The site on this pentapeptide repeat-containing protein, from a Chloroflexota bacterium, mixes two kinds of chemistry. Its helical part sets long charged side chains among leucine, isoleucine and methionine, while the neighbouring loops offer polar groups and exposed backbone. A binder, here a nanobody, has to cover the nonpolar surface without stranding the charges beside it.

Target sequence: MLDKEQLRILLMGSDEWNTWRAGEKYLSGIAVTPELEKAHLNNLDLSHADLSGANLLLADLRGADLRGADLSQANLRGADLSKAYLGGAVLHETVFELTTFRETDFSYCKMQSTVLFNCDIRDCRGLLEVDHEGPSYINKETIRKSADFIPLRFLLELGAFDNLPSCKKNI

Starting nanobody: EVQLVESGGGLVQAGGSLRLSCAASGSTVSIYAMGWYRQAPGKQRVVVASITDGGSPKYSNSVKGRFTISRDNAKNTVYLQMNSLKPEDTAVYYCWLLSLSDDMYWGQGTQVTVSS

Backbone model:
Amino acid sequence: MLDKEQLRILLMGSDEWNTWRAGEKYLSGIAVTPELEKAHLNNLDLSHADLSGANLLLADLRGADLRGADLSQANLRGADLSKAYLGGAVLHETVFELTTFRETDFSYCKMQSTVLFNCDIRDCRGLLEVDHEGPSYINKETIRKSADFIPLRFLLELGAFDNLPSCKKNI
Amino acid sequence: EVQLVESGGGLVQAGGSLRLSCAASGSTVSIYAMGWYRQAPGKQRVVVASITDGGSPKYSNSVKGRFTISRDNAKNTVYLQMNSLKPEDTAVYYCWLLSLSDDMYWGQGTQVTVSS
């Protein structure tokens, strides 16, 4: 679901959004789940936004600046992250399934238990600069869709030993 | 179908004022909020102000105290009064509308140029 008032707050920028998130957590004792399904967030400056736990199903994030954002436990199934900047973003337990990554910059993002299912990541930038804080998950369909262009070290650092192409093991 | 038409842009000296307006035509859509974002060449777009149908305004920190958003419900029009303008306010200003049915609409933009 899309919560229109939450979207309006997020559109005002990360500082306003983060202030609202902190206030809700203080008053209720638990974080409110951001409901941002299909949100139009393209080309926005969302750097350092607290999007932890967010429902971003099918969201348009093309060209968004997400550097330093907290996307822990966020649902990004079907989202379009083409040309987005994820440098320094926290991707703990973040779900990418059928997510579009054309020219997405992953440099220095933090991965742990990150899900990469049924995605094409061949055109991603910065995969060798990812900070792996623990193992993550990549399925065979993602490897197939990426046409063997995934760096071997990235697969090893994910802990994806059973998904290694045999030709890349000889390197 | 909703069309958004901006007006009021132009060239102004630093410290000056401008008033932007945005009229929504095709008023068959129920409005949740209207607002303004701006974009300078090569930069990300930045929302500067928004107002709900009930008149609840919000402002970015960069314009708070200098800009005032208001609306005229009878005309389906939103206004942005921009005071104490700075060269860094130079951008194309776009009106936007968020409907109760979750559709977003964008205007064609109006240029604001603030010279030093």
């Amino acid at each position: 679901m899309l919560d229109k008032e939450q979207l309006r707050i997020l559109l005002m920028g990360s500082d306003e959004w983060n202030t609202w998130r902190a206030g809700e957590k203080y008053l209720s004792g638990i974080a409110v789940t951001p409901e941002l399904e299909k949100a139009h967030l393209n080309n926005l400056d969302l750097s350092h936004a607290d999007l932890s736990g967010a429902n971003l199903l099918l969201a348009d994030l093309r060209g968004a600046d997400l550097r330093g954002a907290d996307l822990s436990q966020a649902n990004l199934r079907g989202a379009d992250l083409s040309k987005a900047y994820l440098g320094g973003a926290v991707l703990h337990e973040t779900v990418f399934e059928l997510t579009t990554f054309r020219e997405t910059d992953f440099s220095y993002c933090k991965m742990q238990s990150t899900v990469l299912f049924n995605c094409d990541i061949r055109d991603c930038r910065g995969l060798l600069e990812v900070d792996h804080e623990g193992p993550s998950y990549i399925n065979k369909e993602t490897i197939r869709k990426s046409a063997d262009f995934i760096p071997l070290r990235f697969l090893l650092e994910l802990g994806a030993f059973d998904n290694l192409p045999s030709c890349k093991k000889n390197i | 179908e909703v069309q958004l038409v901006e007006s009021g842009g132009g060239l102004v000296q630093a410290g000056g004022s401008l008033r932007l307006s945005c009229a929504a035509s095709g008023s068959t859509v129920s409005i949740y909020a209207m607002g303004w974002y701006r974009q300078a060449p090569g930069k990300q777009r930045v929302v500067v102000a928004s107002i709900t149908d009930g008149g609840s305004p919000k402002y970015s920190n960069s314009v708070k105290g200098r800009f005032t958003i208001s609306r005229d419900n009878a005309k389906n029009t939103v206004y942005l009064q921009m005071n104490s303008l700075k060269p860094e306010d130079t951008a194309v200003y776009y009106c936007w509308l968020l409907s109760l049915s979750d559709d977003m609409y964008w205007g064609q933009g109006t240029q604001v140029t603030v010279s030093s």

All structures and binding effects described here are computed, and none is measured. Each step mutates the reference, meaning the best design so far, and is compared with it. Mutations are always in the binder, and numbering runs sequentially along each chain rather than by an antibody scheme.

## Step 1: Leu100→Glu

Leu100→Glu, in CDR3, is predicted to weaken binding, so the starting design remains the reference. Leu100 makes a backbone hydrogen bond to target Lys4. Glutamate might seem a natural partner for that lysine, but the variant cannot be placed reliably on the target, and there is no evidence of a salt bridge.

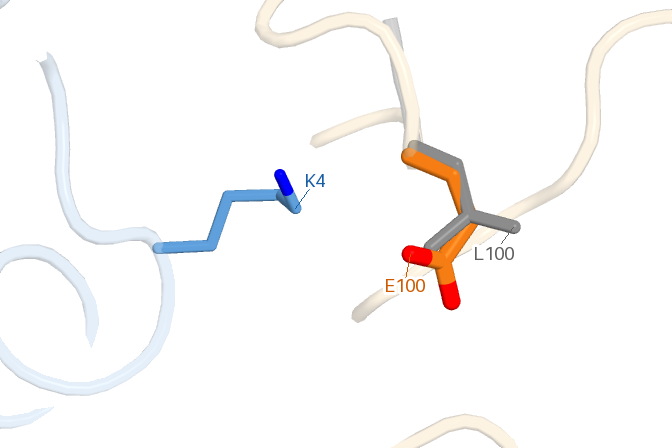
Leu100→Glu beside target Lys4, with the old side chain in gray, the new one in orange and the target in blue. Dashes in these pictures mark polar contacts in a single prediction; some don't hold up in repeat predictions, and the text doesn't count them.

## Step 2: Leu100→Val

Leu100→Val also weakens predicted binding and is dropped. Valine keeps the position nonpolar and could in principle preserve the backbone bond to target Lys4. The modelled pose is too uncertain to show what the shorter, branched side chain changes.

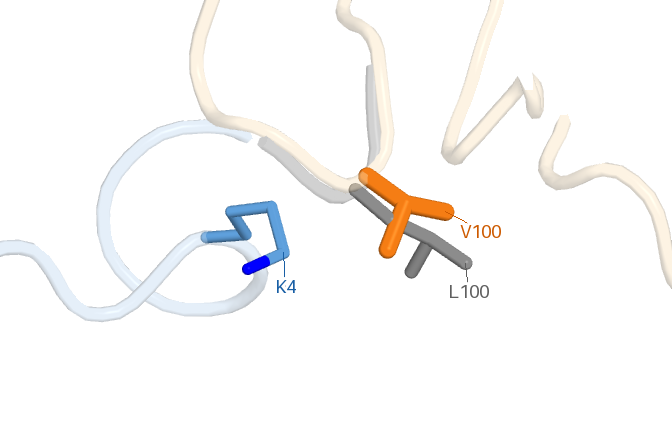
Leu100→Val beside target Lys4.

## Step 3: Leu98→Pro

With Leu98→Pro, binding is predicted to weaken, and the reference stands. Leu98, in CDR3, rests against target Lys4 and Leu7, whereas the variant has no dependable pose. Proline may both remove that packing and distort the loop, since it restricts the backbone and lacks an amide hydrogen.

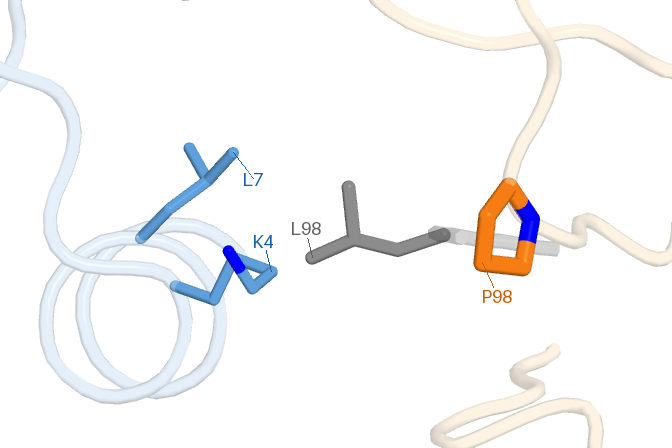
Leu98→Pro laid onto the earlier design's pose, with target Lys4 and Leu7.

## Step 4: Ala33→Phe

Ala33→Phe, in CDR1, is predicted to strengthen binding and enters the reference. Alanine only grazes target Arg8, while phenylalanine lies against both Arg8 and Leu11. The ring plausibly fills spare room along the arginine's long side chain. Elsewhere, binder Gln44 gains contact with target Asp45 and Asp65, and binder Tyr32 loses its packing against target Glu5.

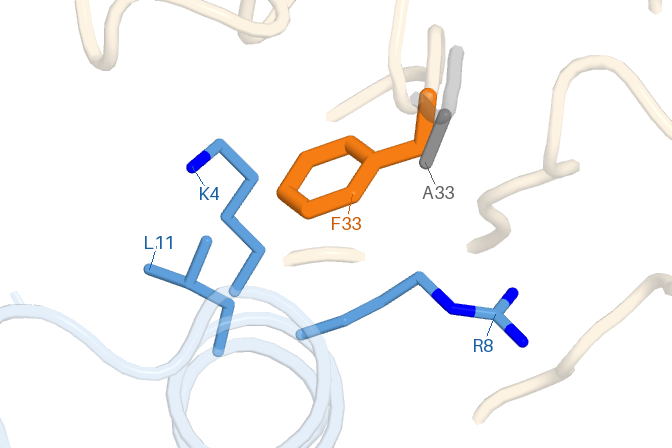
Ala33→Phe with target Lys4, Arg8 and Leu11.

## Step 5: Ser50→Met

Ser50→Met is predicted to weaken binding greatly and is discarded. Ser50, in CDR2, sits against target Arg8 and hydrogen-bonds to it. No trustworthy pose emerges with methionine, which lacks the hydroxyl and is probably too long for this space.

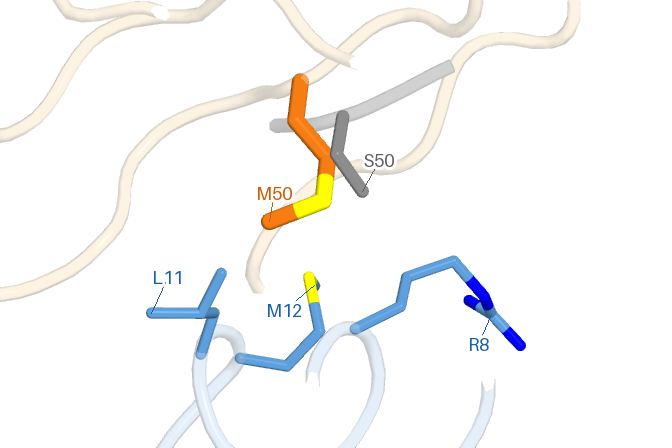
Ser50→Met with target Arg8, Leu11 and Met12.

## Step 6: Lys58→Leu

Lys58→Leu strengthens predicted binding and is carried forward. This CDR2 lysine contacts target Arg8 and Met12 and forms a salt bridge with Glu16, but it also holds a positive charge near Arg8. Leucine keeps the packing and adds target Ile9. Less repulsion and a better nonpolar fit appear to outweigh the lost salt bridge.

Binder Phe33 meanwhile loses contact with target Leu11. In the framework, Gln44 now meets target Asn43, and Arg45 gains a hydrogen bond to the backbone of target His40.

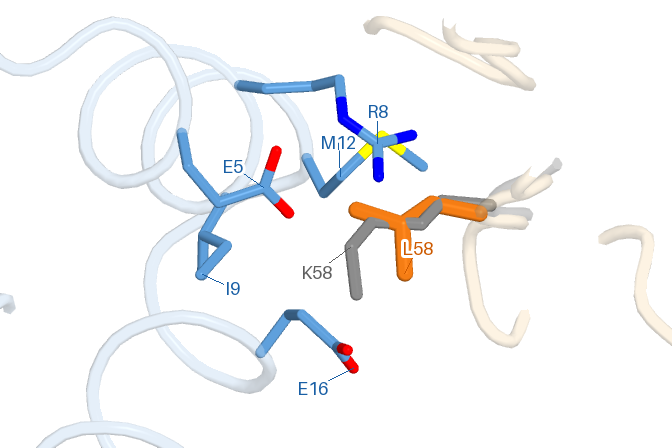
Lys58→Leu with target Glu5, Arg8, Ile9, Met12 and Glu16.

## Step 7: Phe33→Trp

For Phe33→Trp, the prediction is much weaker binding, so phenylalanine stays. Its ring lies against target Arg8 in the reference, and the tryptophan variant cannot be positioned with confidence. The larger double ring may exceed the room available.

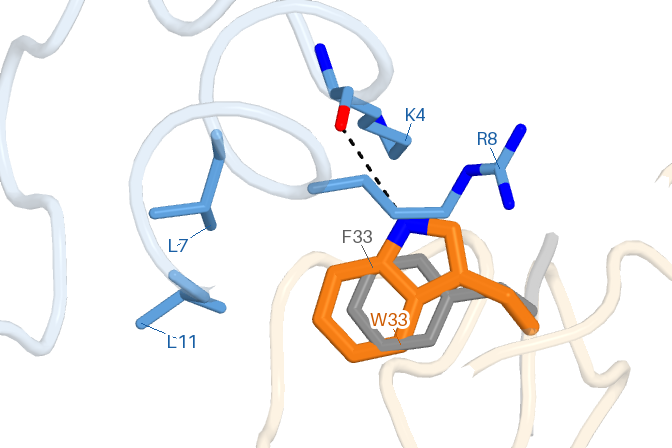
Phe33→Trp with target Lys4, Leu7, Arg8 and Leu11.

## Step 8: Pro57→Thr + Met104→Gln

Together, Pro57→Thr + Met104→Gln are predicted to weaken binding, and neither is kept. Position 57 in CDR2 only brushes target Arg8 with either residue, and Gln104 in CDR3 leans on target His40 as methionine does. These contacts do not explain the loss or show which mutation causes it.

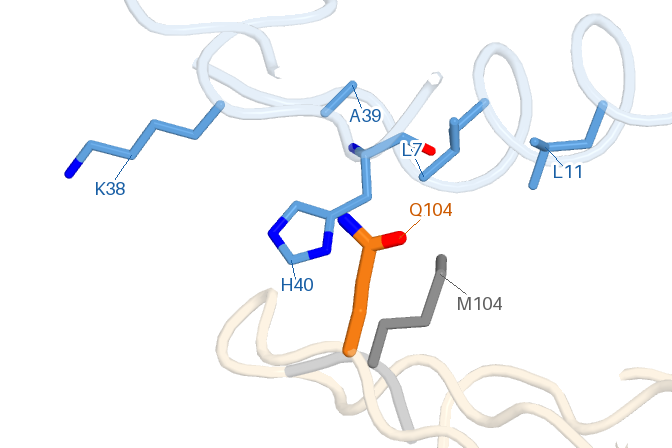
Met104→Gln with target Leu7, Leu11, Lys38, Ala39 and His40.

## Step 9: Phe33→Ala + Leu100→Asp

Phe33→Ala + Leu100→Asp is predicted to weaken binding, leaving the reference unchanged. Alanine reduces the packing against target Arg8 to a marginal touch, while Asp100 retains the backbone bond to target Lys4 without gaining a salt bridge. Losing the ring is a likely cause given step 4, though the aspartate may contribute.

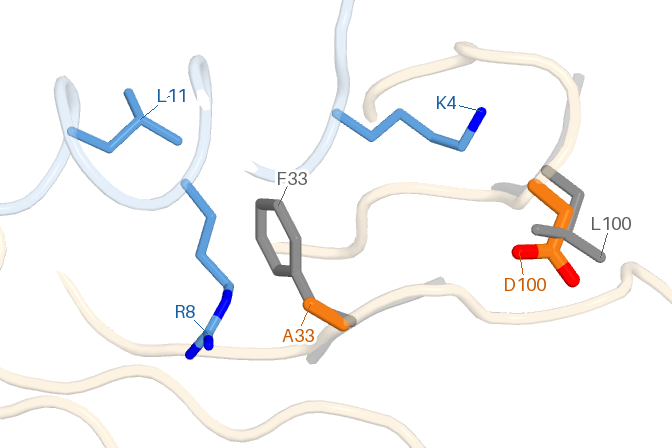
Phe33→Ala + Leu100→Asp with target Lys4, Arg8 and Leu11.

## Step 10: Ser50→Thr + Leu98→Gln

The pair Ser50→Thr + Leu98→Gln is predicted to strengthen binding, and both join the reference. Threonine preserves serine's hydrogen bond and packing with target Arg8 and also reaches Met12, presumably through its extra methyl group. Gln98 lies against target Lys4, as Leu98 does by this stage, and binder Phe33 regains target Leu11. The added packing could explain the gain, but neither mutation is tested alone.

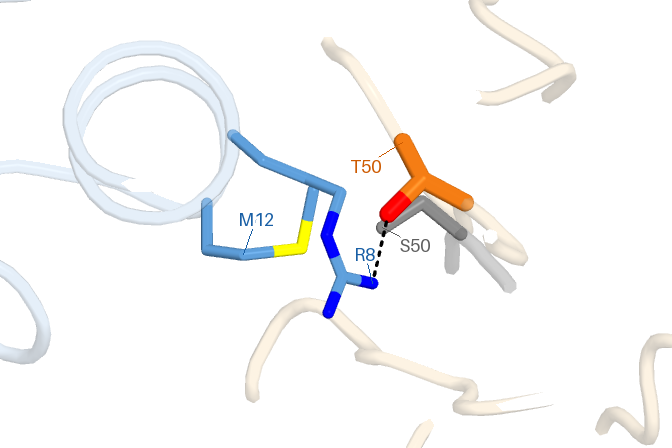
Ser50→Thr with target Arg8 and Met12.

## Step 11: Ser56→Arg + Trp96→Ile + Leu100→Val

Ser56→Arg + Trp96→Ile + Leu100→Val yields stronger predicted binding and becomes the reference. Arg56, in CDR2, keeps the backbone hydrogen bond to target Arg8 and adds a salt bridge to target Glu5, although it brings like charge close to Arg8. Ile96, in CDR3, gives up tryptophan's contact with target Leu11 and finds no stable replacement. Val100 keeps the backbone bond to target Lys4, and binder Tyr32 loses its hydrogen bond to target Glu5.

The salt bridge is an attractive explanation, but the three effects cannot be separated. Leu100→Val is unfavorable alone in step 2, so its presence here does not show that it helps.

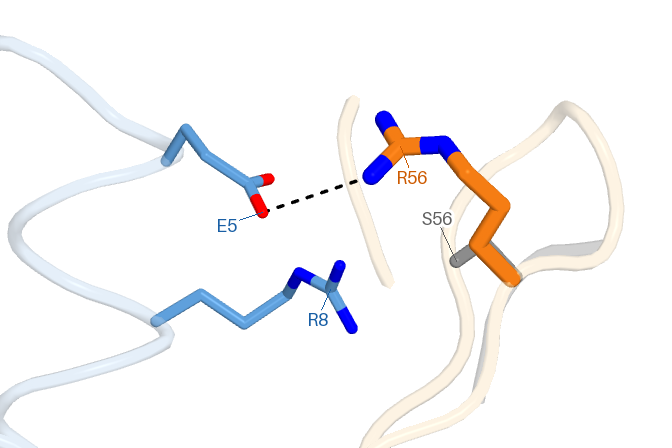
Ser56→Arg with target Glu5 and Arg8.

## Step 12: Tyr59→Phe + Ser99→Gln

Tyr59→Phe + Ser99→Gln leaves predicted binding about the same and is not adopted. Before and after, position 59 in CDR2 hardly reaches target Met12, and position 99 in CDR3 only skims target Lys4. Hydrogen bonds appear from binder Tyr32 to target Glu5 and from binder Arg45 to target Asn42, without evident net benefit.

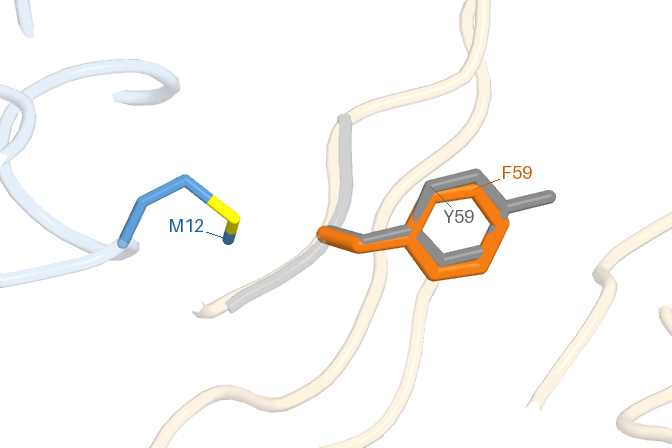
Tyr59→Phe beside target Met12.

## Step 13: Phe33→Ala

On its own, Phe33→Ala is predicted to weaken binding sharply, and the reference holds. It removes the ring that covers target Arg8 and Leu11, and the complex no longer has a reliable pose. The mutations adopted since step 4 apparently cannot compensate for that packing.

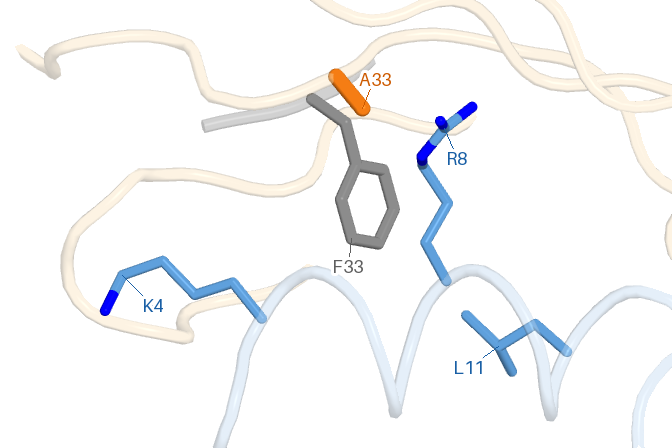
Phe33→Ala with target Lys4, Arg8 and Leu11.

## Step 14: Tyr32→Phe + Leu58→Arg + Ser99→Arg

With Tyr32→Phe + Leu58→Arg + Ser99→Arg, predicted binding weakens greatly, and all three are dropped. In the reference, Tyr32 in CDR1 contacts target Lys4 and Glu5, Leu58 covers target Arg8, Ile9 and Met12, and Ser99 just reaches target Lys4. The variant's placement is uncertain. Its new arginines may be repelled by target Arg8 and Lys4, which would agree with step 6, but no single mutation can be blamed.

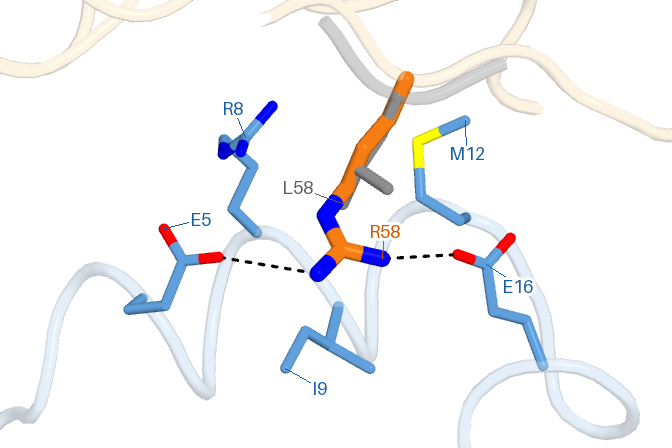
Leu58→Arg with target Glu5, Arg8, Ile9, Met12 and Glu16.

## Step 15: Phe33→Ser

Phe33→Ser is predicted to weaken binding by a large margin and is not kept. Serine scarcely reaches target Arg8 and loses Leu11. Binder Tyr32 recovers its hydrogen bond to target Glu5, but binder Arg45 loses its backbone pairing with target Asn43 and its packing against Asn43 and Leu44. This suggests that the ring helps seat the nanobody as a whole.

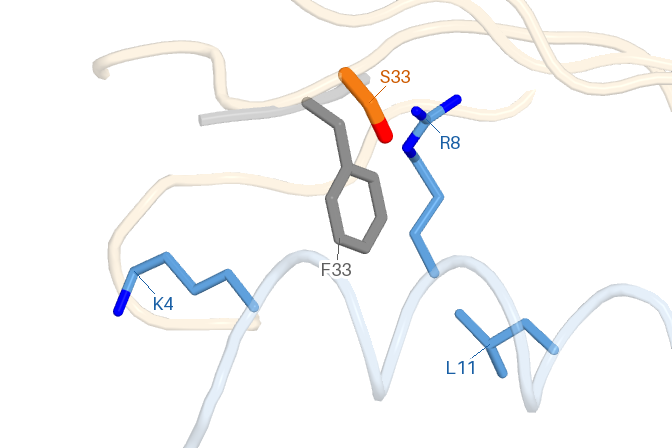
Phe33→Ser with target Lys4, Arg8 and Leu11.

## The resulting design

The best design overall is the reference from step 11, predicted to bind far more strongly than the start, with a confidently modelled interface. It carries Ala33→Phe + Ser50→Thr + Ser56→Arg + Lys58→Leu + Trp96→Ile + Leu98→Gln + Leu100→Val.

Final nanobody: EVQLVESGGGLVQAGGSLRLSCAASGSTVSIYFMGWYRQAPGKQRVVVATITDGGRPLYSNSVKGRFTISRDNAKNTVYLQMNSLKPEDTAVYYCILQSVSDDMYWGQGTQVTVSS

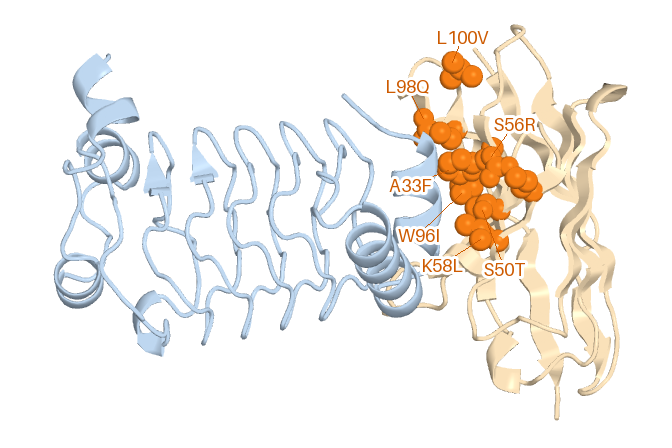
The whole final complex, with the target in pale blue, the binder in pale orange and side chains that differ from the start as orange spheres.

## What this target wants from a binder

The predictions favor a close fit around target Arg8 and its nonpolar neighbours Ile9, Leu11 and Met12. On the binder, that means phenylalanine at 33, a small hydroxyl-bearing residue such as threonine at 50, and leucine at 58, supported by Val47 and Thr52. Arginine at 56 can pair with target Glu5, though it is favored only as part of a combination.

Around this core, binder Tyr32, Gln98, Val100 and Asp102 engage target Lys4 through packing, a backbone hydrogen bond and a salt bridge. Binder Met104 meets target His40, and framework Gln44 and Arg45 hydrogen-bond to the backbone of the target's loops. Positions 44, 45, 47, 52 and 102 are never varied, so their preferences remain untested.

The predictions argue against alanine, serine or tryptophan at 33, methionine at 50, positive charge at 58 and proline at 98. Acidic residues at 100 also show no benefit despite the nearby target lysine, so an opposite charge in the vicinity is not enough reason to choose a charged side chain.